A lone phenylalanine is the only aromatic residue in a largely helical patch on bacterial ribosomal RNA small subunit methyltransferase H, where aliphatic side chains mingle with charged and polar ones. This patch is the target of a 64-residue minibinder.

Target sequence: MIFHQPALLKETIDFLKVEPGQIFIDTTLGGGGHAQEIIRRGGLVIGIDQDPEALVRAQKKLRSACPVVLSDKQRTTINQTSGFNQKPFCLVEDNFANLTEITQKLKIAKVAGILFDLGTSYHQLTSNQRGFSFESDQLDMRMSPKLEVTAADLVAALSEKELSQIFTKFSQEEKAKSIARAIVKERKIAPIRSGKRLAKIVSKATGKRKGKIHPATKVFQALRIAVNDELGNLEKGLRQAVPLLDQNGRLAIISFHEGEDRLVKNFFCQQEKEKKLTIITKKPIVPKKKEIEKNPRSRSAKLRVAQKRL

Starting binder: MTLEEWLETLSREEKEELKREFFEEFGSRYDSDVDHPEDDFFLSFRFILFLVREFLRAQRRAEQ

Computed backbone of the complex, before any changes:
């Protein structure tokens, strides 16, 4: 199954300090792995995902994991909070950039913790046929069907300079200029509408790389970030998350690349300067060698945790 | 028609209206309380993404 255990699952949930009856937001529900563990520890989860396929899978997992008999504290919270409907979870199809609106509709003012696992979309990239793979006949990359701009649209519309900036800024691609030039040259010959064609263009422009990653990995990552406004949505979600935290509530983010980690680190530093958060993890938590061996995708994972001040 | 060609068909007033619509939709993230050089690139890219969206919408309307 493509939805294996999330990276740093135990560490993340431990840092959230789940107490029975507390409400948590899982902003990146995915297959429901974090949500399941929060519920097992007596918490309640608002699960958010913009991909309706993920919500269907997570609902199936969480129904089978839902305890037959809820604790008194879980039942009290369920009875006081709309949307749980006699279950310790409430699932929402939305973007976490809309956290304020989501919680207002649910009439929830404060929560004990909020989690962002930015690696959840990686599972979609490997098992979804929506144009994410190097072998795809499409070049789509939209995580939500409600988005209107595909990766093919960007590759067709953006200037060489804009493409180069995306590759540099979003994935630190060292050969960004030569790749962007190759893309613009090839699109004049024929439209670039498949992942397969794009991957060939990028591979030719970069030559064979030393190492284990496909030559086009960073280009596809950058286009995915651009199509989905991933860094903008992350920034917006983080800003909305802080007011939603209860006193001593915790905000936990698992990032998987340098752009995500830099954004989270800078956000935490700014919030600490403004005396809104205290940084709990001075250095990010990274997976141990054993976890990386079992789950190689966890290699790049970094967990950062901060706590609401006062 | 390309994005650049489409932009050249717009009047100065229409371009300013697109900029106002962009800031109305995304303006909370361009708050004066946030003054970062990285935000300048990020904002300009989001504006470009917005323009591509509006270009595609305009093309769909013309095809109807």
């Amino acid at each position: 199954m493509i939805f294996h255990q999330p990276a740093l699952l135990k560490e993340t949930i431990d840092f959230l300090k789940v107490e029975p009856g507390q409400i948590f937001i899982d902003t990146t529900l995915g297959g429901g792995g974090h949500a399941q563990e929060i519920i097992r520890r007596g918490g309640l989860v608002i699960g958010i995902d913009q991909d309706p396929e993920a919500l269907v899978r997570a609902q199936k997992k969480l129904r089978s994991a839902c305890p037959v008999v809820l604790s008194d504290k879980q039942r009290t919270t369920i009875n006081q909070t709309s949307g749980f409907n006699q279950k310790p979870f409430c699932l929402v199809e939305d973007n976490f950039a809309n956290l304020t609106e989501i919680t207002q509709k649910l009439k929830i003012a404060k929560v004990a913790g909020i989690l962002f696992d930015l690696g959840t979309s990686y599972h979609q990239l490997t098992s979804n046929q929506r144009g994410f793979s190097f072998e795809s006949d499409q070049l789509d990359m939209r995580m939500s069907p409600k988005l209107e701009v595909t990766a093919a649209d960007l590759v067709a519309a953006l200037s060489e300079k804009e493409l180069s900036q995306i590759f540099t800024k979003f994935s630190q691609e060292e050969k960004a200029k030569s790749i962007a030039r190759a893309i613009v040259k090839e699109r004049k010959i024929a439209p670039i509408r498949s992942g397969k064609r794009l991957a060939k263009i990028v591979s030719k422009a970069t030559g064979k790389r030393k190492g284990k990653i496909h030559p086009a990995t960073k280009v596809f990552q950058a286009l995915r970030i651009a199509v989905n406004d991933e860094l903008g949505n992350l920034e917006k979600g983080l800003r909305q998350a802080v007011p939603l935290l209860d006193q001593n509530g915790r905000l936990a983010i698992i990032s998987f690349h340098e752009g995500e980690d830099r954004l989270v680190k800078n956000f935490f530093c700014q919030q600490e300067k403004e005396k809104k958060l205290t940084i709990i993890t001075k250095k990010p938590i990274v997976p141990k060698k054993k976890e990386i061996e079992k789950n190689p995708r966890s290699r790049s994972a970094k967990l950062r945790v901060a706590q609401k001040r006062l | 028609m390309t994005l650049e060609e489409w932009l050249e068909t717009l009047s100065r007033e229409e371009k300013e209206e697109l900029k106002r619509e962009f800031f109305e939709e995304f303006g909370s993230r361009y708050d004066s309380d946030v003054d970062h050089p990285e935000d300048d690139f990020f904002l300009s890219f989001r504006f470009i993404l917005f323009l591509v969206r509006e270009f595609l919408r305009a093309q769909r309307r013309a095809e109807q």

Every structure here, and every verdict on whether a mutation helps, harms or leaves binding alone, is computed rather than measured. Each variant is made from the best design so far, the incumbent, and compared with it. At the outset the binder engages mainly through its third helix, with Phe41 and Phe45 both meeting that target phenylalanine, Phe170.

The first variant changes binder Leu49 to Trp and Arg60 to Tyr, both in the third helix. The leucine rests on target Val149, and the arginine grazes Glu148. Predicted affinity holds level, and neither mutation is kept. Trp49 retains Val149 and hydrogen-bonds to the backbone of target Val227, but Tyr60 finds no lasting partner and the binder shifts position. Gains and losses may cancel.

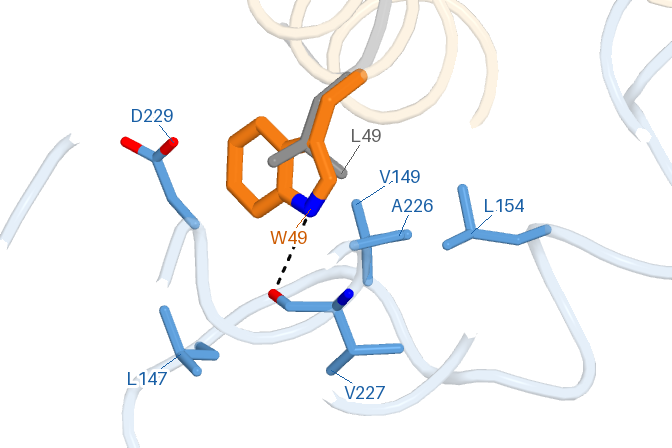
Leu49 to Trp near target Val149 and Val227, with the old side chain gray, the new one orange and target residues blue. Each close-up shows one of several predicted models, with close polar atoms joined by dashes; the text follows the consensus of the predictions, so the two can differ.

Binder Phe45, which lies against target Ile166, Phe170 and Ala226, is changed to Trp. The variant is superior by the score and becomes the incumbent. Trp45 keeps those neighbors, reaches Leu154 and Leu158, and hydrogen-bonds to the backbone of Ala226. The larger ring probably fills this hydrophobic hollow more completely, while its NH supplies a donor that phenylalanine lacks.

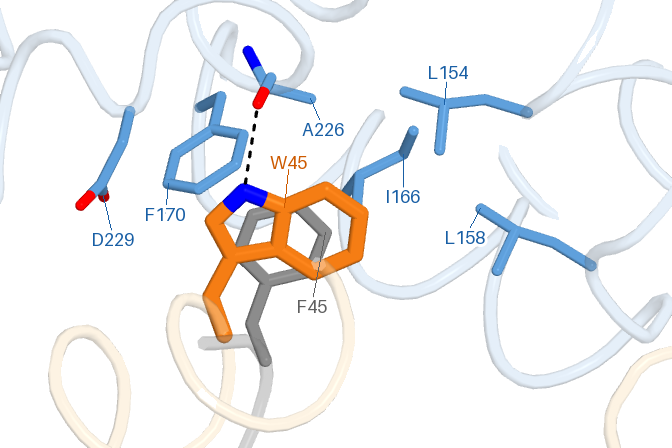
Phe45 to Trp among target Leu154, Leu158, Ile166, Phe170 and Ala226.

Asp31 to Leu alters a binder loop residue that only brushes target Arg239. The model finds little difference, and the incumbent stays. Leu31 has no persistent contact, and binder Arg46 is no longer close to the like charge of target Lys236, apparently to little effect.

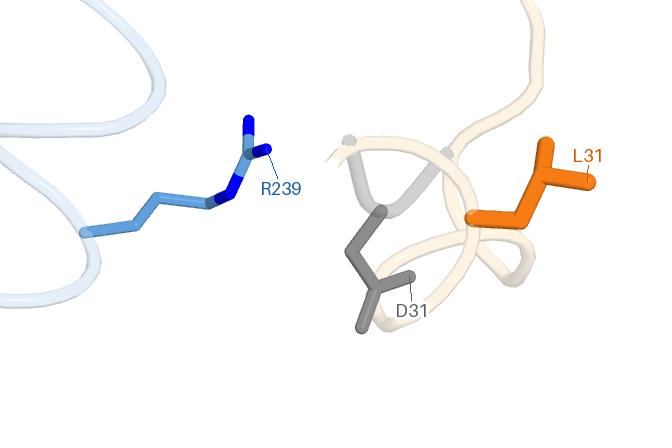
Asp31 to Leu near target Arg239.

Trp45 to Gly is paired with Arg53 to His. The tryptophan occupies the hollow, while the arginine, two helical turns along, lies on target Glu148 and Val149 and forms a salt bridge with the glutamate. Predicted affinity falls steeply, and the pair is discarded. Gly45 scarcely reaches Phe170, His53 keeps its neighbors with a hydrogen bond in place of the salt bridge, and the binder shifts, losing the hydrogen bond from its Arg46 to target Asn233. Emptying the hollow is a likely cause, though the two mutations are not separated.

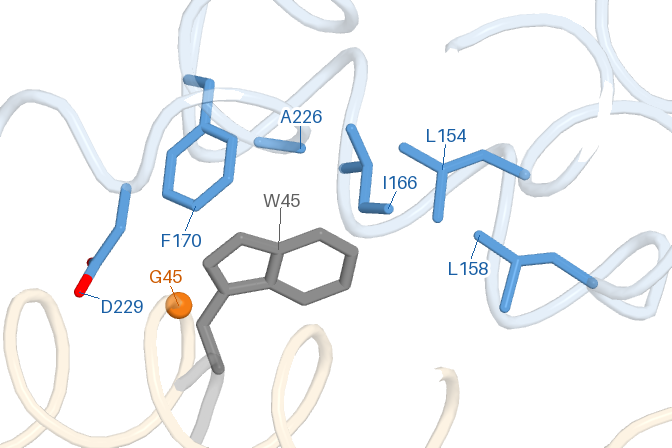
Trp45 to Gly among target Leu154, Leu158, Ile166, Phe170 and Ala226.

Another variant combines Leu3 to Ile, in the binder's first helix, with Glu38 to Asp, in a loop. Leu3 shares a backbone hydrogen bond with target Ala157, and Glu38 pairs with target Arg262. The result is about even by the score, so the incumbent stands. Ile3 keeps the bond and leans on Ala157, while the shorter Asp38 loses the salt bridge. Either both changes are minor or they offset each other.

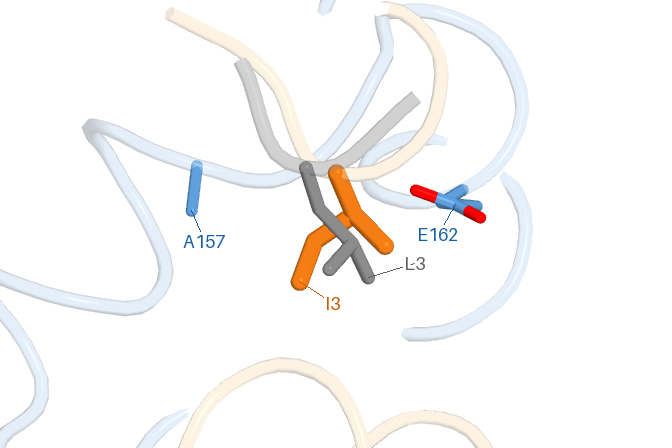
Leu3 to Ile near target Ala157 and Glu162.

Binder Arg53, lying on target Val149 and salt-bridged to Glu148, is now mutated alone, to Leu. By the model this variant is less likely to bind, and arginine is retained. Leucine still touches both target residues but cannot pair with the carboxylate, which suggests that packing alone does not replace the charge.

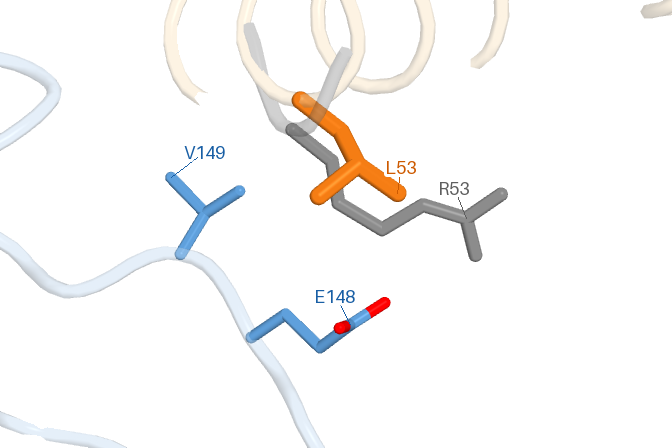
Arg53 to Leu beside target Glu148 and Val149.

His36 to Gly removes a binder loop side chain that has no regular contact with the target. Predicted affinity is essentially unchanged, and the mutation is not carried forward. Glycine is equally detached, as befits a position outside the interface.

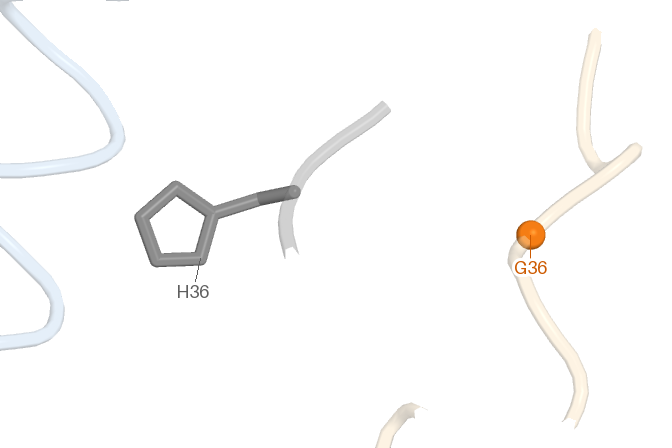
His36 to Gly, with the old binder laid onto the new pose and no target residue near enough to draw.

Two binder serines change together: Ser28 to Val in a loop, and Ser44 to Tyr in the third helix. Ser28 skims target Lys236, and Ser44 has no stable partner. Predicted affinity rises, and both mutations enter the incumbent. Val28 stays clear of the target, whereas Tyr44 lies against target Gln165 and hydrogen-bonds to it. Tyrosine's longer reach is a plausible explanation, although neither mutation is tested alone.

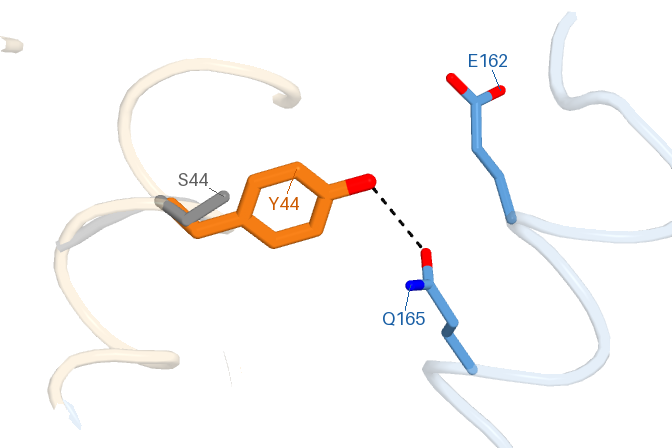
Ser44 to Tyr near target Glu162 and Gln165.

Phe41 to Arg comes with Tyr44 to Phe. Binder Phe41 sits against target Gln165, Lys169 and Phe170, a turn away from the tyrosine bonded to Gln165. This variant is inferior by the score and is set aside. Arg41 leaves those neighbors and merely grazes target Gly259, while Phe44, lacking the hydroxyl, loses the hydrogen bond and most of its contact with Gln165. Either loss could account for the decline.

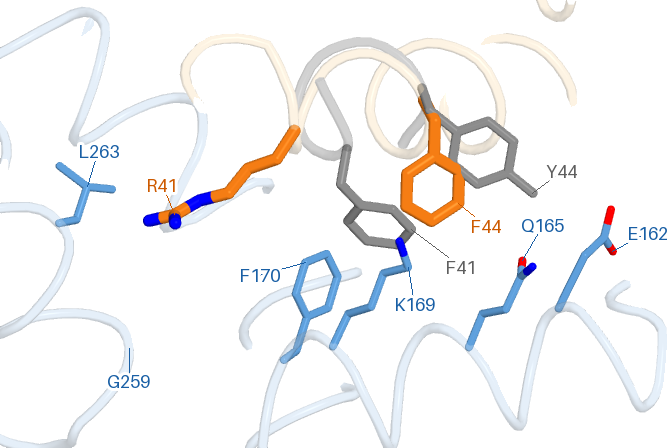
Phe41 to Arg and Tyr44 to Phe, with target Gln165, Lys169, Phe170 and Gly259.

Ile48 to Tyr is combined with Arg53 to Leu. In this incumbent, binder Ile48 lightly touches target Leu158 and Glu162, and Arg53 rests on Glu148 and Val149. The model rates the variant far less likely to bind, and it is dropped. Tyr48 presses on both its neighbors and hydrogen-bonds to Glu162, and Leu53 keeps its packing. However, binder Tyr44 loses its bond to Gln165, and binder Glu4 comes near the like-charged Glu162. Leu53 is already unfavorable alone in an earlier incumbent, and the bulky tyrosine may add to the cost by disturbing its surroundings.

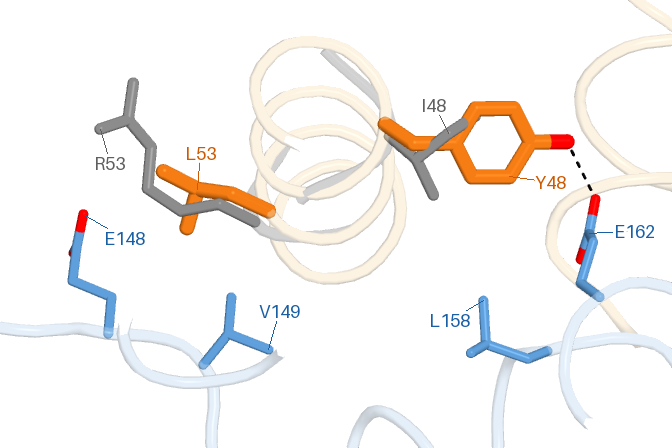
Arg53 to Leu and Ile48 to Tyr, with target Glu148, Val149, Leu158 and Glu162.

Binder Arg57, which forms a salt bridge with target Glu148, is changed to Asn. Predicted binding is much the same, and the incumbent remains. Asn57 makes no sustained contact, so this bridge near the end of the helix appears dispensable, perhaps because other arginines lie nearby.

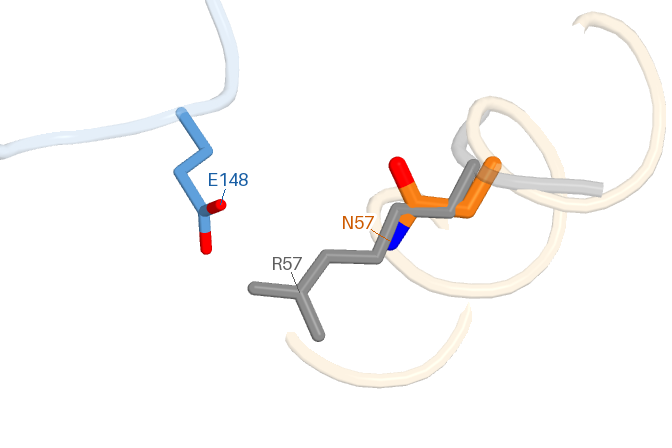
Arg57 to Asn near target Glu148.

Ser32 to Pro accompanies Phe42 to Asn. The serine sits in a binder loop without a steady partner, and the phenylalanine lies on target Leu231 and Leu263. The pair proves superior by the score and is carried forward. Asn42 gives up Leu263 but keeps Leu231, and it both touches and hydrogen-bonds to target Glu235, although binder Asp40 now approaches that same negative charge. Pro32 stays off the target. An amide may suit this partly polar edge, or proline may stiffen the loop, and the credit cannot be divided.

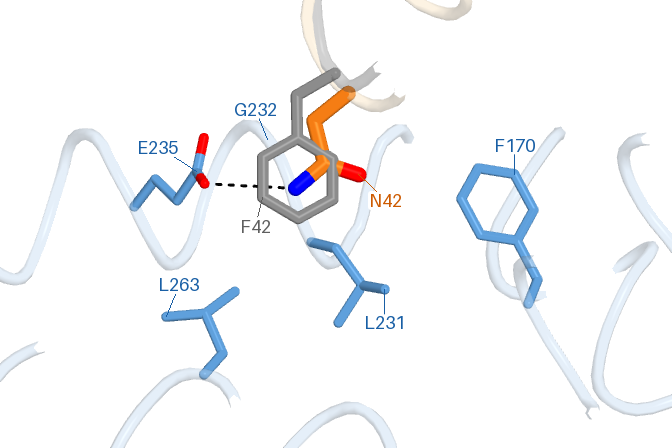
Phe42 to Asn among target Leu231, Glu235 and Leu263.

Binder Leu49, still resting on target Val149, is changed to Phe. Predicted affinity falls, so leucine stays. The ring keeps Val149 and adds Ala226 and Val227, so the contacts do not explain the result. Size alone is a doubtful reason, since the larger tryptophan is tolerated earlier, albeit with a second mutation and a shifted pose.

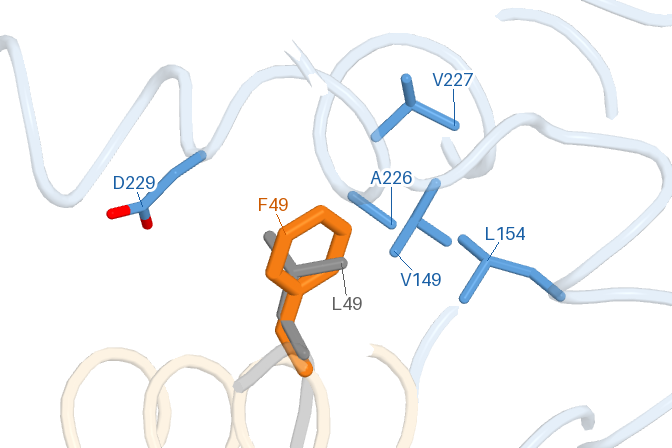
Leu49 to Phe among target Val149, Ala226 and Val227.

Thr2 to Glu is tried with Leu56 to Tyr. Binder Thr2 makes glancing contact with target Ala156, Ala157 and Arg187, while Leu56 lies on Val149 and Asp153. The variant is comparable by the score and is not adopted. Glu2 forms a salt bridge with Arg187, and Tyr56 trades Val149 for Ala157 and hydrogen-bonds to the backbone of Asp153. These polar links may only repay the cost of displacing water.

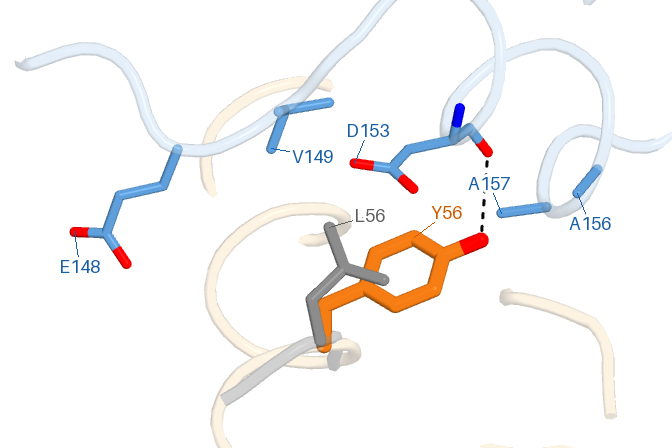
Leu56 to Tyr near target Val149, Asp153 and Ala157.

Leu3 to Tyr is joined with Arg57 to Asn, altering the binder residues that bond to the backbone of target Ala157 and pair with Glu148. By the model, binding is about as likely as before, and the incumbent holds. Tyr3 rests on Ala157 without the backbone bond, and binder Phe55 loses its contact there. Asn57 hardly reaches Glu148, and binder Arg60 loses its bridge to that glutamate as Arg53 gains one, a possible compensation.

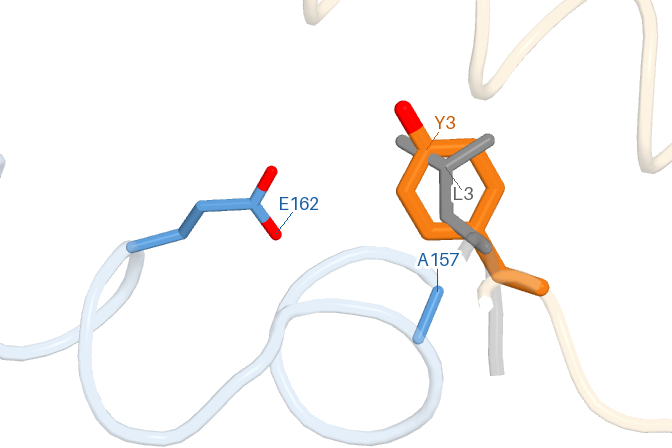
Leu3 to Tyr near target Ala157 and Glu162.

The best design overall carries Ser28 to Val, Ser32 to Pro, Phe42 to Asn, Ser44 to Tyr and Phe45 to Trp. It is far superior to the start by the score, and its interface is predicted with confidence.

Final binder: MTLEEWLETLSREEKEELKREFFEEFGVRYDPDVDHPEDDFNLYWRFILFLVREFLRAQRRAEQ

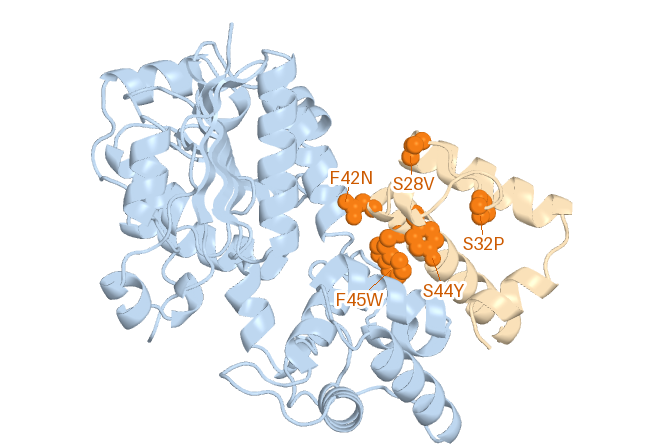
The whole final complex, with the target pale blue, the binder pale orange and side chains that differ from the start as orange spheres.

Against this target, the predictions favor a helix anchored by tryptophan at binder position 45, filling the hollow beside target Phe170 and bonding to the backbone of Ala226. On the evidence of paired mutations, they also favor phenylalanine at 41 against Phe170, tyrosine at 44 for Gln165 and asparagine at 42 for Glu235. Farther along, they prefer leucine at 49 over target Val149 and arginine at 53 beside Glu148. Binder positions 3, 31, 36 and 57 tolerate the substitutions tried. The changes to avoid are phenylalanine at 49 and leucine at 53 and, less certainly because they come in pairs, glycine at 45, histidine at 53, arginine at 41, phenylalanine at 44 and tyrosine at 48. Additional contacts do not by themselves raise predicted affinity, so each is best weighed against what it displaces.